A phenylalanine sits exposed on a helix of this acyl carrier protein from Cytophagales, in a hydrophobic patch bordered by acidic side chains. That patch is the target site for the nanobody varied here.

Target sequence: MGSYSKLRKIIHVFHLYGINLLGKRKYDNFYQELKMDKVFVLGLIFELELVTKNQLNDEDAYSAQVPAYIIEKLIK

Starting nanobody: EVQLLESGGGEVQPGGSLRLSCAASGFTVSSYFMSWYRQAPGKQREWVSTIMFRGATKYAESVKGRFTISRDNAKNTLYLQMSSLRAEDTAVYYCARFVFPSLSPSGEAEAVWGQGTLVTVKP

In silico complex, binder last:
């Protein structure tokens, strides 16, 4: 799966969680700015791993604070 | 009808232990991310722990090593084993089921909550 196709799938999953990735919003903090509950962030990461067929290691998943970090790690 | 009913709360001295239960009906606990949350008086509700499909567990740093989330699939029940309890653990504890967008009536990710059970750790 090419990186462009992965990115489209990633954007779709973020939209399902109410997250718009336009511009600077991909740097919004999940908890402080997006006001997401932890379990929603865990669910988001799980679905992103499924659609990209990539996995975050536990350390990266625990430390993820912004969408851009997760996107960077899942697009290799 | 989806229902979550917490029990096992009560008063305990510092250093004590309690086991909370969350009896689930209308769904299978192993098919969802299941979580414990807590809310102390005057504070925002905070995440405590989550158990995922295949039994992987995650914990808030403040409870890691002291609390253990588990489930009994035969009884369709979620548990929180709490030990080494401290005054700051005093809160109403809630059981929650995470609903993926594809399963949600609104099409958005949601959580389904129980009514809560009070844990009081004496000063």
């Amino acid at each position: 799966m090419g990186s462009y196709s992965k990115l489209r799938k990633i954007i779709h999953v973020f939209h399902l969680y109410g997250i718009n990735l336009l511009g600077k919003r991909k740097y919004d903090n999940f908890y402080q700015e997006l006001k997401m509950d932890k379990v929603f962030v865990l669910g988001l990461i799980f679905e992103l791993e499924l659609v990209t067929k990539n996995q975050l290691n536990d350390e990266d998943a625990y430390s993820a604070q912004v969408p851009a970090y997760i996107i960077e790690k899942l697009i290799k | 009808e989806v229902q979550l009913l917490e029990s096992g709360g009560g008063e305990v001295q510092p250093g004590g232990s309690l086991r909370l239960s969350c009896a689930a009906s209308g769904f299978t606990v192993s098919s969802y991310f299941m979580s414990w949350y807590r809310q102390a008086p005057g504070k925002q509700r905070e995440w405590v722990s989550t158990i995922m499909f295949r039994g992987a567990t995650k914990y808030a740093e403040s409870v890691k090593g002291r609390f253990t989330i588990s489930r009994d699939n035969a009884k369709n029940t979620l548990y929180l084993q709490m030990s080494s309890l401290r005054a700051e653990d005093t809160a109403v504890y809630y059981c929650a089921r995470f609903v993926f967008p594809s399963l949600s009536p609104s099409g958005e990710a949601e959580a389904v909550w129980g009514q809560g059970t009070l844990v009081t750790v004496k000063p």

Every structure and effect described is computed, and none is measured. Numbering runs sequentially along each chain, without an antibody scheme.

The phenylalanine is target Phe46, and the binder initially meets it with Phe33 of CDR1, Phe53 of CDR2 and Phe100 of CDR3. Each step makes one mutation in the incumbent, the best binder so far, and only an improvement is carried forward.

The first step is Ser35Val in CDR1, where serine grazes target Val39. Under this mutation, predicted binding is worse. No reliable pose emerges, so crowding by the larger side chain is only a guess.

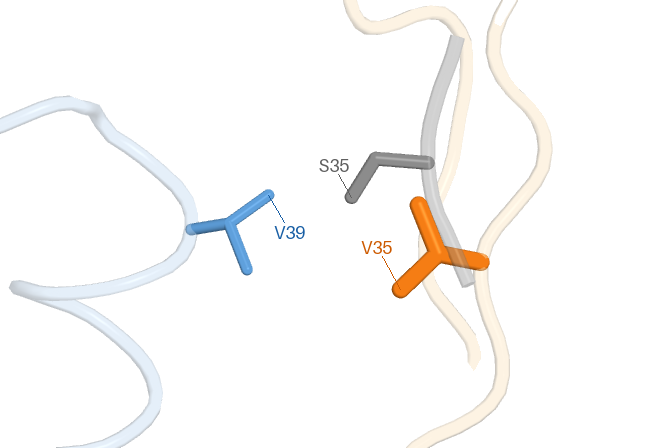
Ser35Val beside target Val39, with the old side chain gray, the new one orange and the target blue. In every panel, a dashed line is a polar contact in that particular model; a bond that most other predictions lack is treated as absent in the text.

Ala111Ser changes a CDR3 alanine that has no lasting target contact. It makes for an essentially unchanged binder in the prediction. Serine does not engage the target either, which probably explains the indifference.

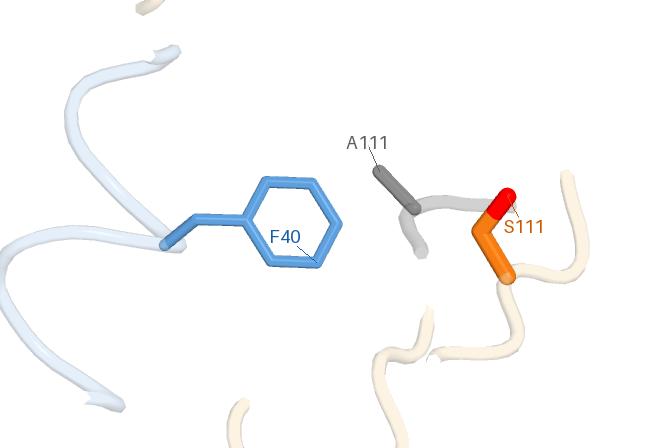
Ala111Ser with target Phe40.

Tyr59His replaces a CDR2 tyrosine that only brushes target Tyr62. The computed effect on binding is about neutral. Histidine touches Tyr62 just as lightly, suggesting that neither ring contributes much.

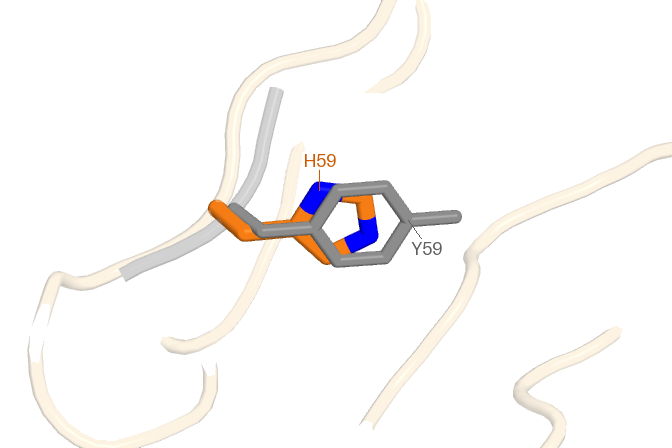
Tyr59His, with no target residue near enough to draw.

Phe100Arg alters the CDR3 ring lying against target Gly43, Phe46 and Glu47. In a word, the prediction is worse. The variant cannot be placed with confidence. Despite the nearby glutamate, a charge seems a poor substitute for nonpolar packing.

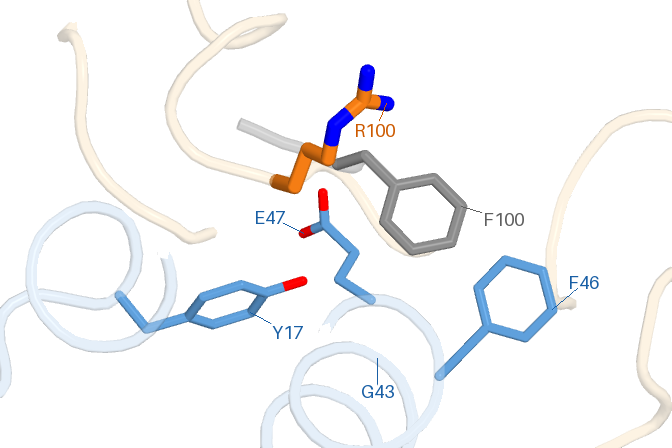
Phe100Arg laid onto the earlier pose, with target Tyr17, Gly43, Phe46 and Glu47.

Next door, Pro101Ile replaces a proline resting on target Leu16 and Tyr17. It is predicted to leave a poorer binder than the incumbent. No dependable pose results; the branched side chain may fit badly here.

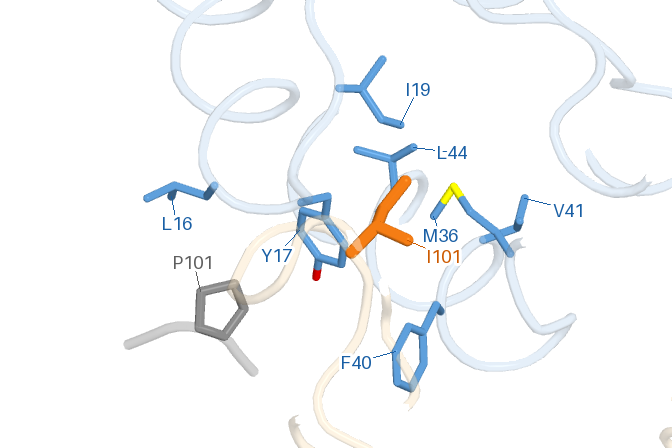
Pro101Ile laid onto the earlier pose, with target residues including Leu16, Tyr17 and Phe40.

Lys58Phe changes a CDR2 lysine that forms a salt bridge with target Asp58 and leans on target Tyr62. The variant shows a gain in predicted affinity and becomes the incumbent. The ring meets target Leu42, Ala61 and Tyr62, and burying that surface plausibly outweighs an exposed ion pair. Binder Phe100 also trades target Phe46 for Tyr17, Val39 and Phe40.

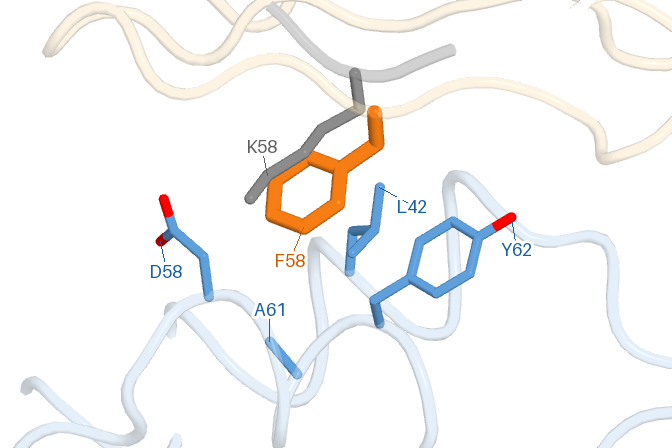
Lys58Phe with target Leu42, Asp58, Ala61 and Tyr62.

Pro101Met returns to the proline on target Leu16 and Tyr17. Under it, modelled binding is largely unaffected. Methionine keeps both contacts and adds a backbone hydrogen bond to target Glu47, perhaps offsetting the loss of proline's rigidity.

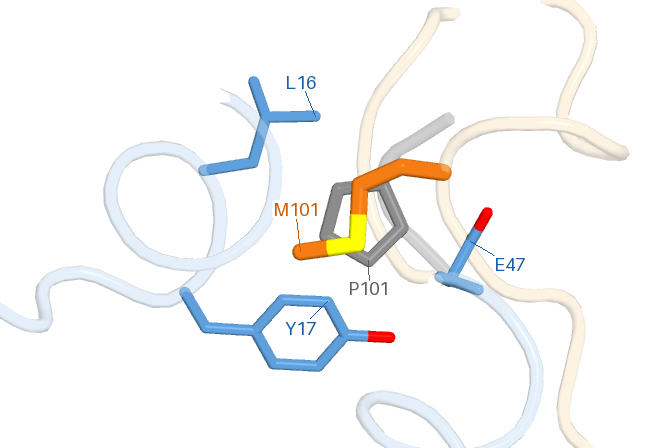
Pro101Met with target Leu16, Tyr17 and Glu47.

Phe98Trp enlarges a CDR3 ring that covers target Val39 and Phe40. This makes for much the same binder in the prediction. Tryptophan covers the same pair, so its extra area apparently adds little.

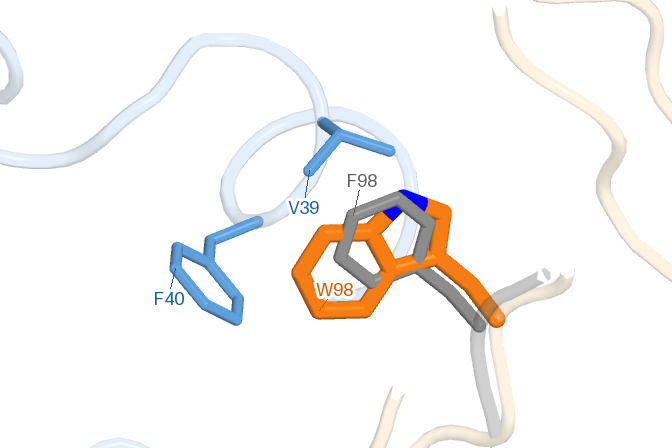
Phe98Trp with target Val39 and Phe40.

Phe100Tyr adds a hydroxyl to the ring now nestled among target Tyr17, Val39, Phe40, Gly43 and Glu47. The effect on predicted binding is a large reduction. There is no trustworthy pose, but a hydroxyl buried without a partner would be costly, since it must give up its bonds to water.

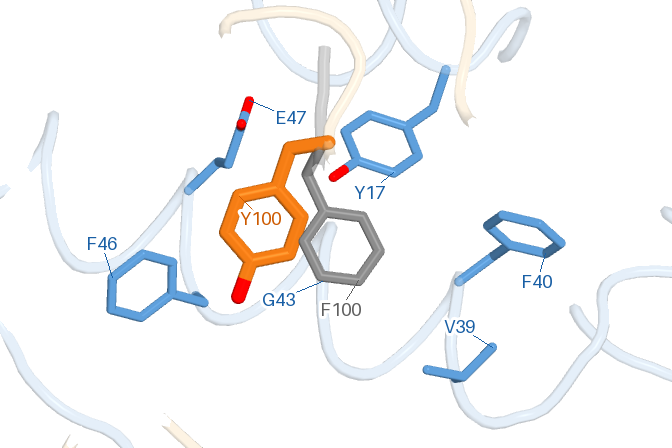
Phe100Tyr with target Tyr17, Val39, Phe40, Gly43, Phe46 and Glu47.

Pro101Ala trims the residue touching target Leu16 and Tyr17. The computed verdict, in a word, is neutral. Alanine still reaches both and makes backbone hydrogen bonds to target Tyr17 and Glu47, which may compensate for a looser loop.

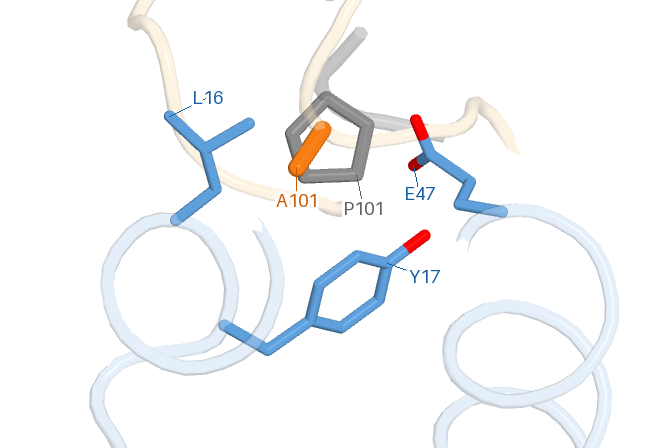
Pro101Ala with target Leu16, Tyr17 and Glu47.

Phe100Met puts a flexible chain in place of the ring that spans target Tyr17, Val39, Phe40, Gly43 and Glu47. It is predicted to leave the binder about level with the incumbent. Methionine retains Val39, Phe40 and Gly43, suggesting that nonpolar character matters more here than aromaticity.

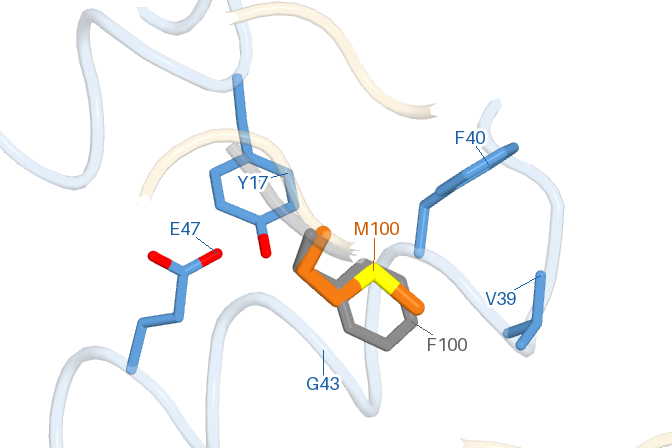
Phe100Met with target Tyr17, Val39, Phe40, Gly43 and Glu47.

Ser35Met lengthens the CDR1 residue that skims target Val39. The variant shows a loss of predicted affinity. Methionine does pack against Val39, but binder Phe58 loses target Ala61, and binder Glu61 loses its hydrogen bond to target Tyr62, while other contacts form. Taken with valine, this hints that bulk here disturbs the fit.

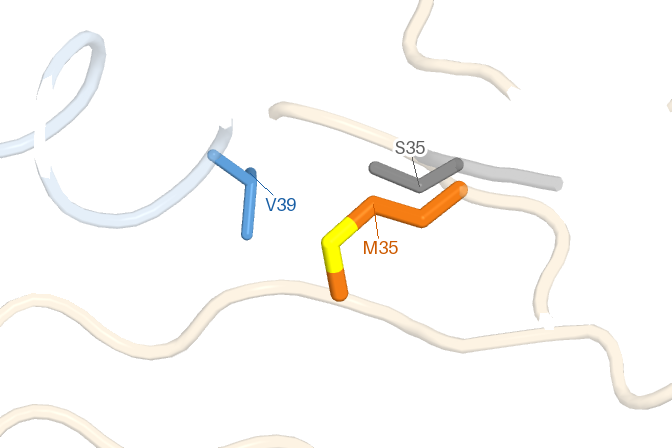
Ser35Met with target Val39.

Pro101Leu again replaces the proline against target Leu16 and Tyr17. Under this mutation, binding is expected to be worse. Leucine keeps both contacts but lacks the backbone hydrogen bonding seen with methionine and alanine. As with isoleucine, branching may be the obstacle.

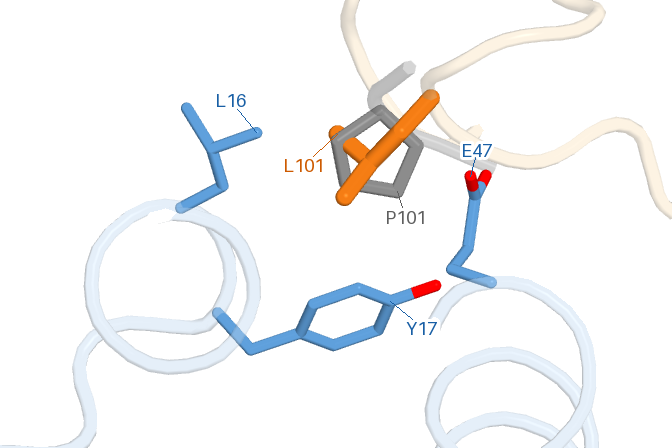
Pro101Leu with target Leu16, Tyr17 and Glu47.

Phe98Tyr puts a hydroxyl on the ring over target Val39 and Phe40. It makes for a worse predicted binder. Tyrosine holds both and adds target Gly43, while binder Phe100 slips from target Tyr17, Val39 and Phe40 toward Phe46. Since the larger tryptophan is tolerated, the hydroxyl is a likelier cause than overall size.

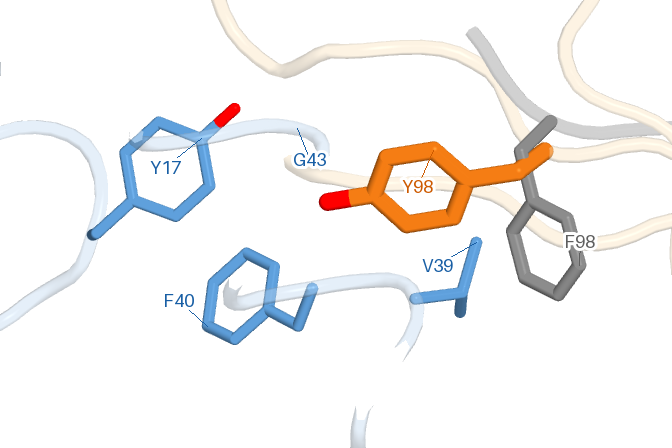
Phe98Tyr with target Tyr17, Val39, Phe40 and Gly43.

Pro101Asp introduces an acid where proline meets target Leu16 and Tyr17. Judged against the incumbent, the computed effect on binding is a steep reduction. No convincing pose is found. A carboxylate probably suits neither these nonpolar neighbours nor the nearby target Glu47.

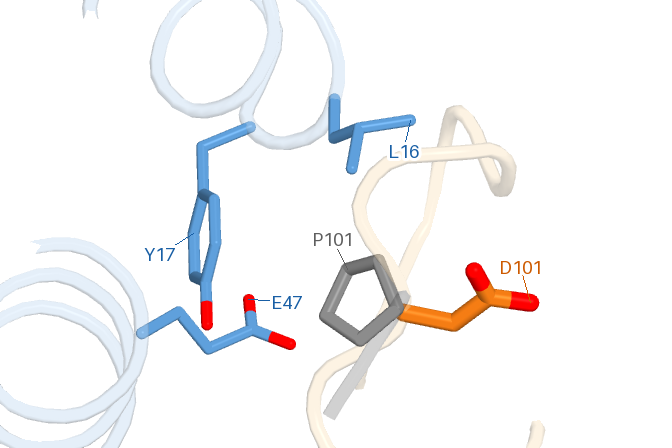
Pro101Asp laid onto the earlier pose, with target Leu16, Tyr17 and Glu47.

Phe100Lys substitutes a basic chain for the ring among target Tyr17, Val39, Phe40, Gly43 and Glu47. In short, the prediction is far worse. The pose is uncertain, but the result agrees with arginine and tyrosine: this spot appears to reject polar groups.

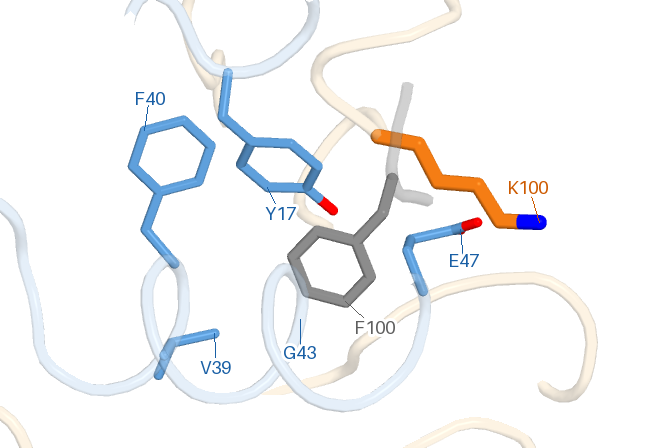
Phe100Lys with target Tyr17, Val39, Phe40, Gly43 and Glu47.

Phe53Pro removes the CDR2 ring that lies on target Phe46. It is predicted to leave a better binder, and it joins Lys58Phe in the incumbent. Proline has no persistent target contact, but neighbouring binder Arg54 gains a salt bridge to target Asp58. The proline may act by shaping the loop to present that arginine.

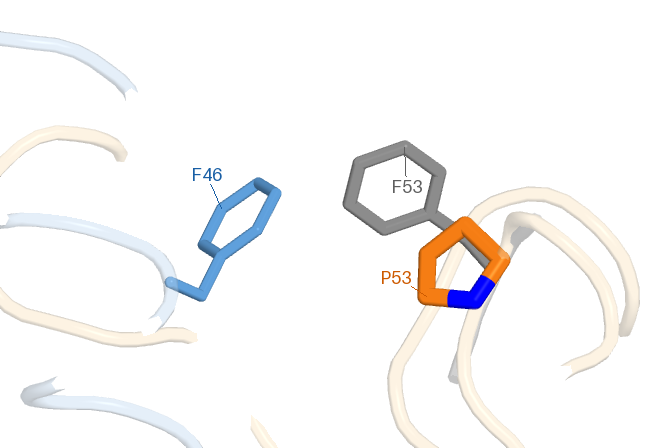
Phe53Pro with target Phe46.

Ser102Leu changes a CDR3 serine that hydrogen-bonds to target Glu47 through both side chain and backbone. The variant shows a large gain in predicted affinity and becomes the incumbent. Leucine keeps the backbone bond and packs against target Leu16 and Glu47. Binder Leu103 gains its own backbone bond to Glu47 and touches target Leu50, so the benefit likely combines nonpolar burial with a better seated loop.

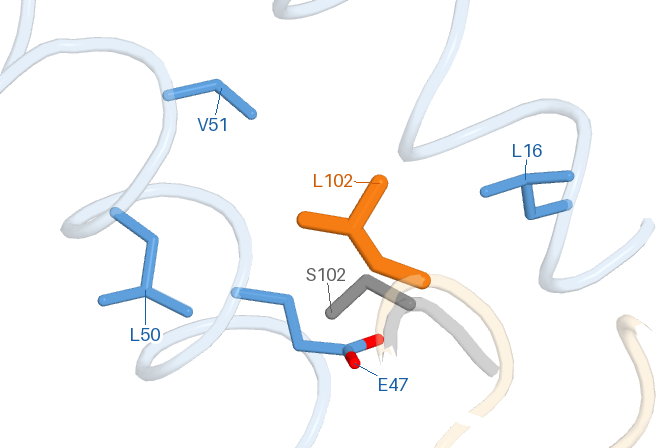
Ser102Leu with target Leu16, Glu47, Leu50 and Val51.

The best design overall is Phe53Pro/Lys58Phe/Ser102Leu, which has a confidently modelled interface and is predicted to bind far better than the start.

Final sequence: EVQLLESGGGEVQPGGSLRLSCAASGFTVSSYFMSWYRQAPGKQREWVSTIMPRGATFYAESVKGRFTISRDNAKNTLYLQMSSLRAEDTAVYYCARFVFPLLSPSGEAEAVWGQGTLVTVKP

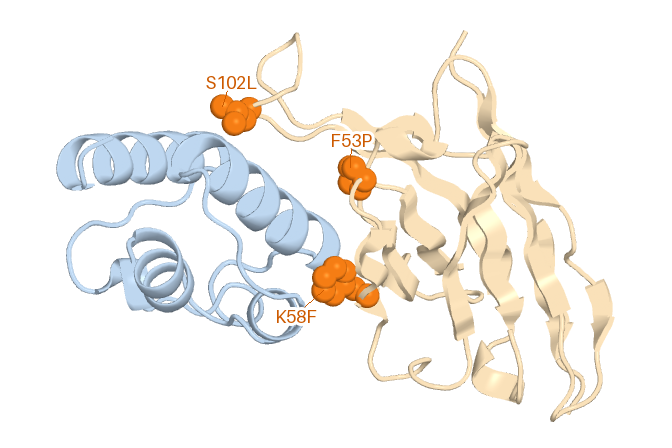
The final complex, with the target pale blue, the binder pale orange and the side chains of Phe53Pro/Lys58Phe/Ser102Leu as orange spheres.

Against this target, the predictions favor hydrophobic packing secured by polar bonds to the surrounding acids. In the binder's CDR3, that means phenylalanine or tryptophan at 98 and phenylalanine or methionine at 100, both over target Val39 and Phe40. Proline, alanine or methionine serves at 101, and leucine is preferred at 102, beside target Leu16, with the loop backbone bonded to target Glu47.

In CDR2, they favor phenylalanine at 58, against target Leu42 and Tyr62, and proline at 53, with binder Arg54 reaching target Glu49 and Asp58. Binder Phe33, Tyr37, Trp47, Thr50 and Ala109 make the same contacts in the first and final designs, though their preferences are untested.

The predictions disfavor enlarging binder Ser35, tyrosine at 98 or 100, positive charge at 100, and aspartate, isoleucine or leucine at 101.